# Mutating a minibinder against a bacterial NUDIX hydrolase

Target, a bacterial NUDIX hydrolase: MTRDYPERPIVGVAAVVIEDDRVVLVRRGRPPAYGEWSLPGGAVEPGESLEEAVVREVAEEIGLTVEVVEVVAVLDRIFWDQEGEVHYHYVLIDFLCRKTGGNLQASSDAISCSQVPFSALAQYNLTKETREVIGKAYQRVSGGSPPIYTVKTATSIPS

Starting binder: MSEKERLLEQVKQQLKKAPEVAEKLLEKMEKIGNTDKIEEVFKSVFVDKKDNNAYMQISIDAPTVRGVAVLDPKGEVIEMIMEKRRDSQ

All structures and changes in binding described here were predicted by a computational model, and none was measured.

## Design 1: E83I

The mutation E83I made the modelled interface deteriorate. On the binder's fourth strand, E83 had rested against the target's R77 and F79 and formed a salt bridge with R77. Isoleucine kept only the contact with F79. A glutamate can offer its carbon chain to an aromatic ring and its charge to an arginine, so losing the second role probably explained the result. The starting binder remained the best design so far.

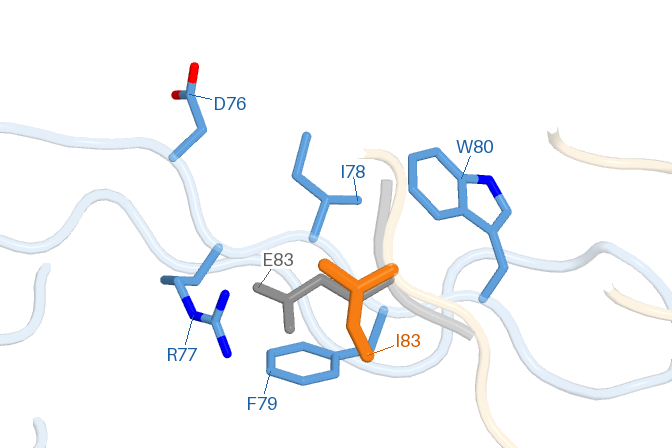
E83I near target R77 and F79, with the old side chain in gray, the new one in orange and target residues in blue. In every panel, a dashed line is a polar contact in that particular model; the text follows the consensus of the predictions, so the two can differ.

## Design 2: F42R + I81V

With F42R + I81V, the modelled interface was essentially unchanged. On the first strand, R42 hydrogen-bonded to the target's N125, where phenylalanine had only packed, while binder S59 lost its own bond to N125. On the fourth strand, the smaller V81 still touched target F79 but no longer reached P32 or A33. Gains and losses may have cancelled, or all may have been minor. Neither mutation was kept.

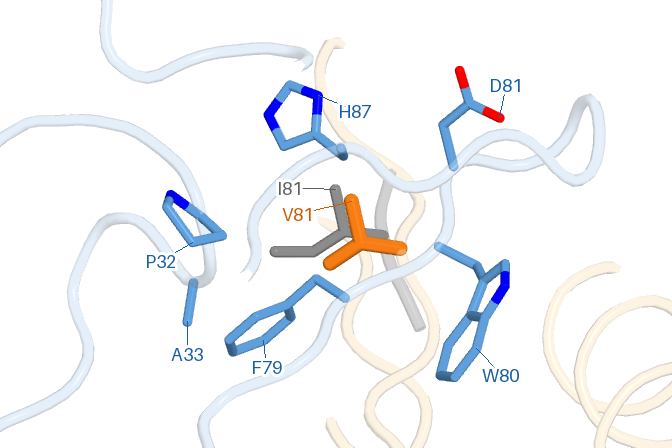
I81V with target P32, A33 and F79.

## Design 3: D48N + R66N

The modelled interface deteriorated under D48N + R66N, and both were dropped. At the end of the first strand, N48 preserved the aspartate's hydrogen bond to target Y34. More changed on the third strand, where R66 had formed a salt bridge with target E36 and lain against T127. The short, neutral asparagine lost the bridge and only grazed T127. Relief from the nearby positive charge of target R77 apparently did not compensate. R66N was the likelier cause, although it was not tested alone.

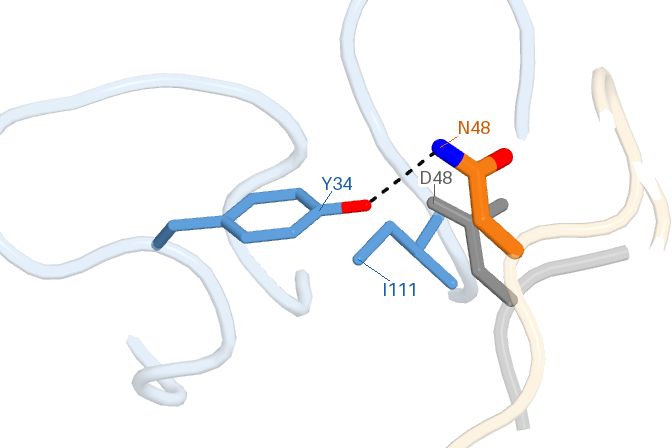
D48N beside target Y34 and I111.

## Design 4: F42R + Q57N

Pairing F42R + Q57N improved the modelled interface, giving a new best design so far. R42 both hydrogen-bonded to and packed against target N125, and binder S59 again lost its bond to that residue. On the second strand, N57 retained the glutamine's hydrogen bonds to N125 and the backbone of target Y34, but no longer pressed against E36.

A shorter amide has less flexibility to lose on binding, which may have helped. Since F42R had brought no net gain alongside I81V, the benefit could have come from Q57N or from this particular pairing.

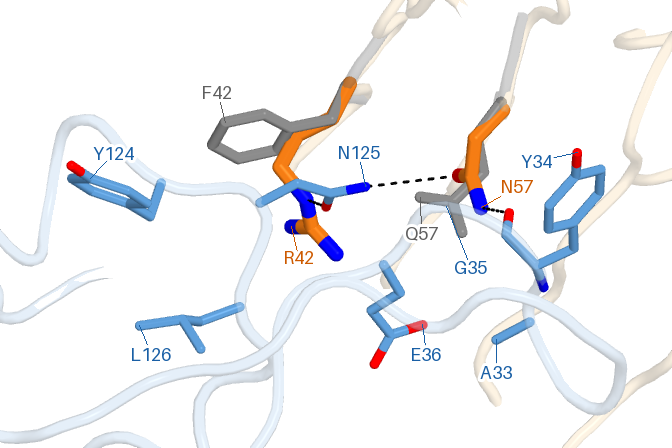
Q57N and F42R around target Y34, E36 and N125.

## Design 5: I32V

I32V left the modelled interface about where it was and was not adopted. This position on the binder's first helix lay against target W80, and valine did so just as isoleucine had. The extra methyl group of isoleucine seemed to contribute little.

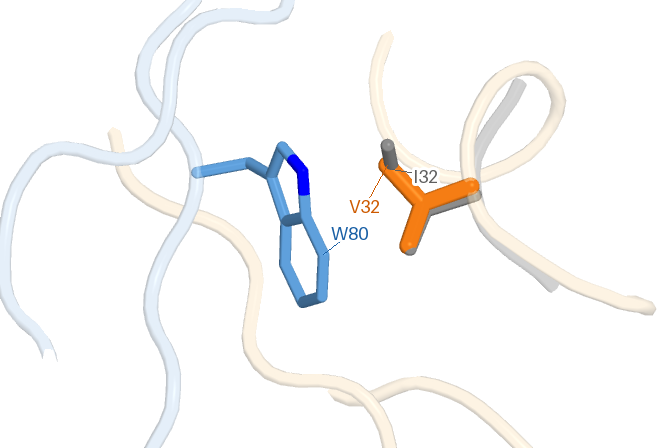
I32V next to target W80.

## Design 6: K28R

No appreciable change in the modelled interface followed K28R. In the best design so far, K28 on the first helix packed against target Q82 and hydrogen-bonded to its backbone. Arginine, also a long, positively charged donor, did the same. The two appeared interchangeable, and lysine stayed.

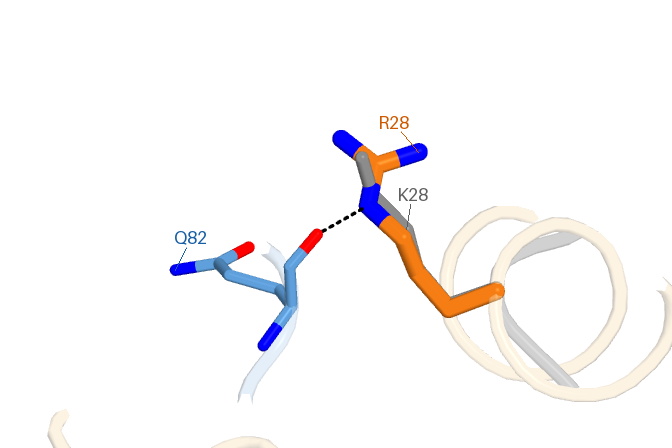
K28R next to target Q82.

## Design 7: I81F

Introducing I81F caused the modelled interface to deteriorate. Isoleucine had been touching target P32 and F79, and phenylalanine added A33. Elsewhere, binder K50 gained a hydrogen bond to the backbone of target S108, and binder K84 gained a backbone hydrogen bond with target I78.

These added contacts did not explain the decline. The rigid ring may have fitted less comfortably than a smaller aliphatic side chain, a reminder that touching more residues need not mean fitting better. The mutation was discarded.

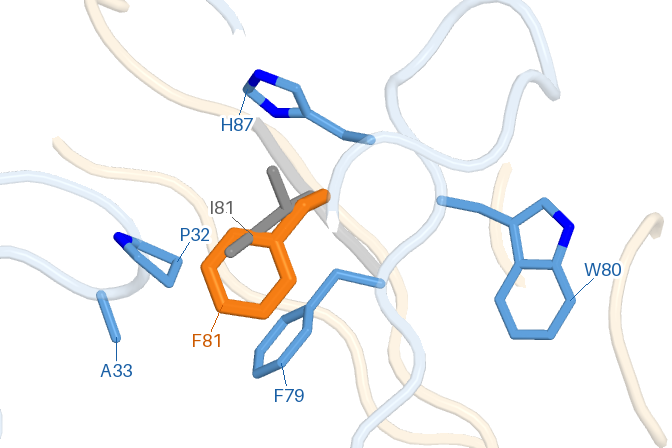
I81F among target P32, A33 and F79.

## Design 8: S44E + M82L

The modelled interface held roughly steady with S44E + M82L. On the first strand, E44 turned the serine's hydrogen bond with target R27 into a salt bridge, and binder D48 came to rest against target I111. On the fourth strand, L82 kept the backbone hydrogen bond with target W80 but lost the methionine's contact with D81. An exposed salt bridge must compete with water, so its benefit may have been small, or the leucine may have offset it. Neither mutation was carried forward.

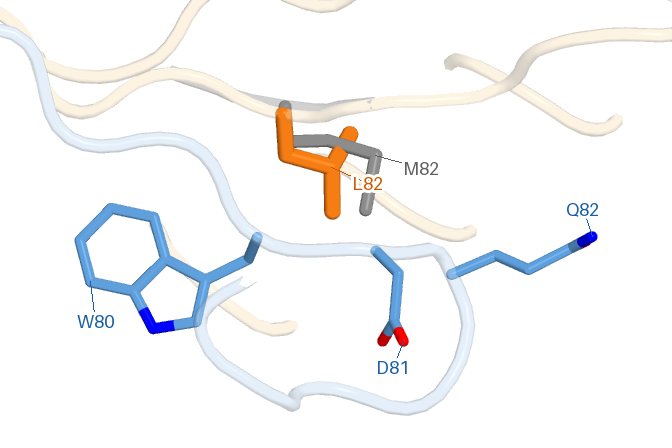
M82L alongside target W80, D81 and Q82.

## Design 9: F46Y + S59P

F46Y + S59P produced a severe deterioration of the modelled interface and was rejected. The binder could no longer be placed on the target with confidence, so no new contacts could be assigned.

Before the mutations, F46 on the first strand had nestled among target R27, Y34, G35 and I111, whereas S59 on the second strand scarcely reached target N125. Tyrosine's hydroxyl may have crowded the first site. Proline lacks a backbone NH and often disrupts strands, so it may have damaged the binder's own sheet.

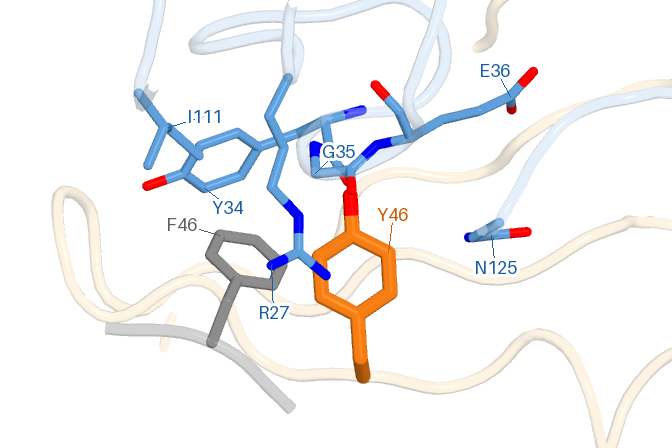
F46Y, with the variant laid onto the earlier design's pose, among target R27, Y34, G35 and I111.

## Design 10: F46Y + E79Q

With F46Y + E79Q, the modelled interface deteriorated, and neither mutation was retained. The binder shifted, and of the phenylalanine's target partners, Y46 kept only Y34. On the fourth strand, E79 had packed against target P31 and P32 and hydrogen-bonded to the backbone of A33 and Y34, while Q79 merely touched P32. A carboxylate is well suited to accepting bonds from neighbouring backbone NH groups, and an amide is a poorer match.

Binder S44 also lost its bond to target R27, and binder D48 and Y55 lost their hold on Y34. New contacts from binder V70 to target P32 and from binder I81 to target H87 evidently fell short of replacing them. Either mutation could have triggered the shift.

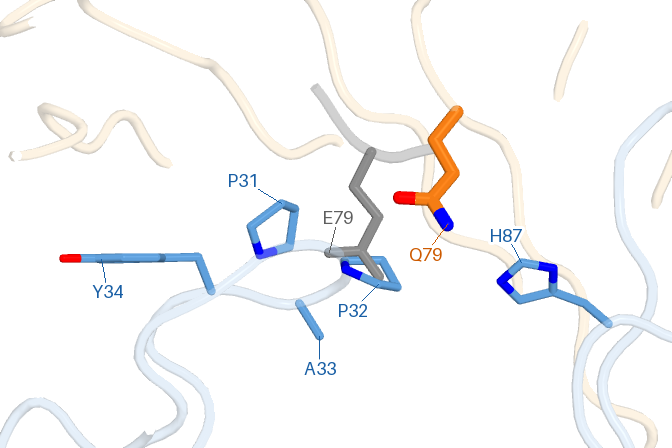
E79Q by the target loop of P31, P32, A33 and Y34.

## Design 11: S44E + K49P + I81V

The combination S44E + K49P + I81V improved the modelled interface and became the best design so far. E44 again formed a salt bridge with target R27. In the loop after the first strand, P49 settled against target I111, which the lysine had hardly reached, and binder D48 joined it there. V81 kept target F79 while giving up P32.

Proline can stiffen a loop and present a small nonpolar surface, which plausibly suited I111. S44E and I81V had each appeared in a neutral pair, making K49P an appealing explanation, but no design isolated it.

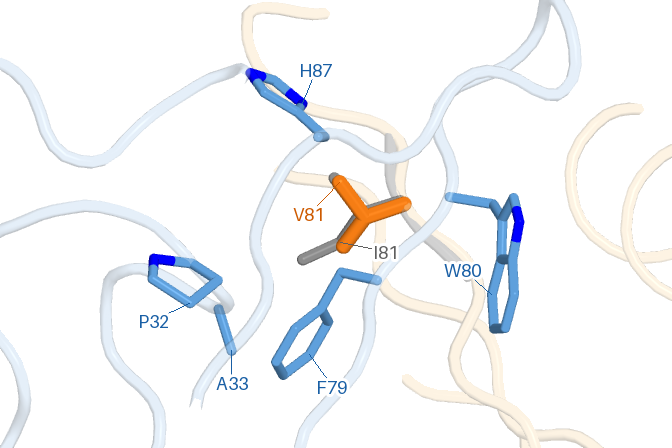
I81V near target P32 and F79.

## Design 12: F46S + S59E + E83L

The modelled interface deteriorated sharply with F46S + S59E + E83L, so all were discarded. The small S46 barely reached target R27 and I111 and lost Y34 and G35, probably leaving a gap where the ring had been. L83 kept target F79 but lost the salt bridge to R77, as isoleucine had earlier.

E59 gained a hydrogen bond to target N125 while binder N57 lost one. Binder E44 added packing against target R27, and binder D48 left target I111. The changes at positions 46 and 83 seemed the most damaging, though their shares could not be separated.

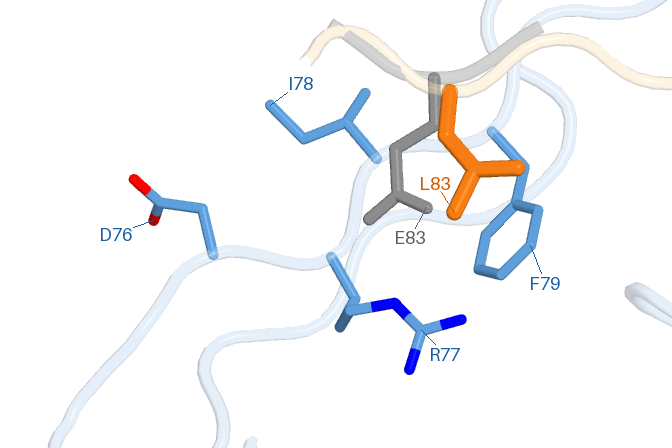
E83L facing target R77 and F79.

## Design 13: I32R

On its own, I32R improved the modelled interface, and it entered the best design so far. Arginine preserved the helix's contact with target W80 and reached further to hydrogen-bond with the backbone of G84. On the fourth strand, binder M82 gained packing against W80, and binder K84 against target I78.

Arginine can lay its long side chain along a tryptophan while its tip donates a hydrogen bond. Neither isoleucine nor valine could do both, which may explain why exchanging those two had mattered so little.

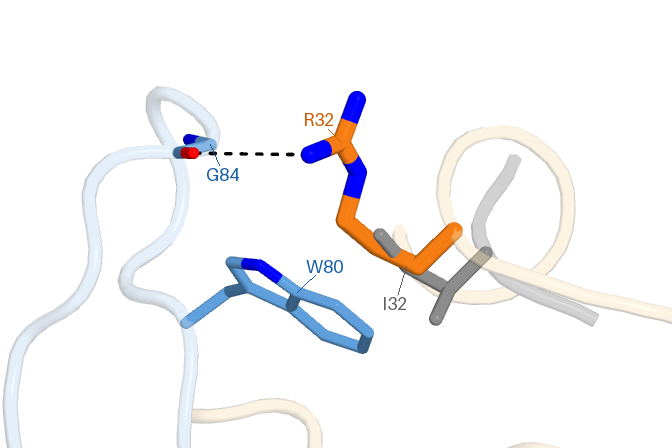
I32R with target W80 and G84.

## Design 14: E79D + M82L

E79D + M82L led to a deterioration of the modelled interface and was not kept. D79 still hydrogen-bonded to the backbone of target A33 and Y34 and touched P31, but it lost P32, which binder V81 now contacted. L82 retained the methionine's backbone bond and packing with target W80.

M82L had earlier been part of a neutral pair, so suspicion fell on the shorter aspartate, without proof. Together with the glutamine variant, this suggested that position 79 benefited from both the charge and the length of glutamate.

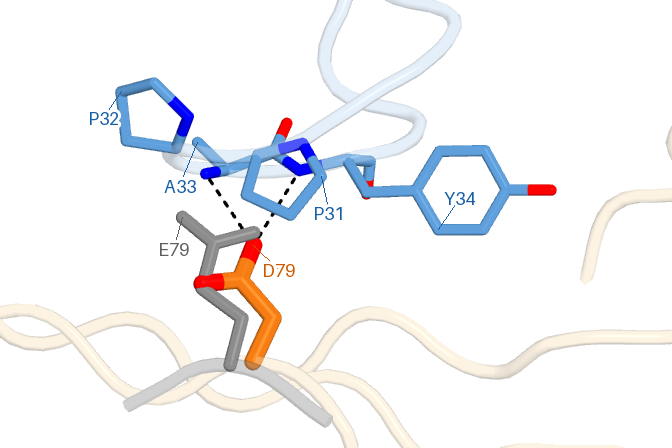
E79D against target P31, P32, A33 and Y34.

## Design 15: K84R

After K84R, the modelled interface was much the same, and lysine was retained. Both residues, on the fourth strand, packed against target I78 and W80 and made a backbone hydrogen bond with I78. That bond used no side-chain atoms, and either long side chain could apparently supply the packing.

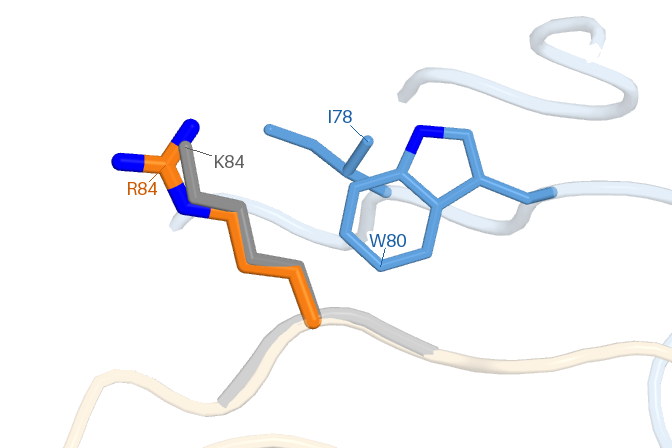
K84R beside target I78 and W80.

## The final design

The best design overall was design 13, carrying I32R + F42R + S44E + K49P + Q57N + I81V. Its modelled interface was confidently predicted and greatly improved over the start.

Final binder: MSEKERLLEQVKQQLKKAPEVAEKLLEKMEKRGNTDKIEEVRKEVFVDPKDNNAYMNISIDAPTVRGVAVLDPKGEVIEMVMEKRRDSQ

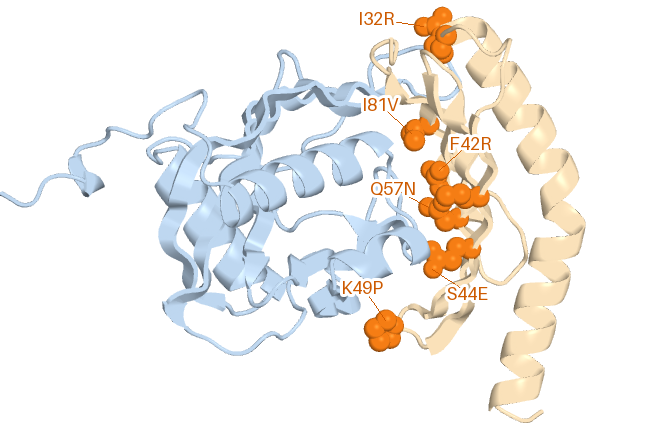
The final complex, with the target in pale blue, the binder in pale orange and the side chains that differ from the start as orange spheres.

## What this target wants from a binder

Around the target's P31–G35 loop, the predictions favored a phenylalanine at binder position 46, filling the site among target R27, Y34, G35 and I111, and a glutamate at 79 to grip the loop's backbone. Binder D48, Y55, V70 and I78 also surrounded target Y34. Every design that replaced F46 or E79 fared worse, though always with another mutation present.

Along the target's R77–W80 strand, the predictions favored backbone pairing through binder positions 82 and 84, a glutamate at 83 for target R77, and a modest aliphatic residue at 81 for target F79. At binder position 32, arginine was preferred, spanning target W80 and G84. Lysine and arginine served equally at 28 and 84.

The best model also paired binder R66 with target E36 and binder E44 with target R27, placed binder R42 by target N125 and binder N57 at the backbone of target Y34, and set binder P49 against target I111. The evidence for these came only from combined mutations.

The clearest things to avoid, according to the predictions, were a purely hydrophobic residue at binder position 83 and an aromatic ring at 81. With less certainty, they also argued against tyrosine or serine at 46, glutamine or aspartate at 79, a short neutral residue at 66, and proline within the strand at 59.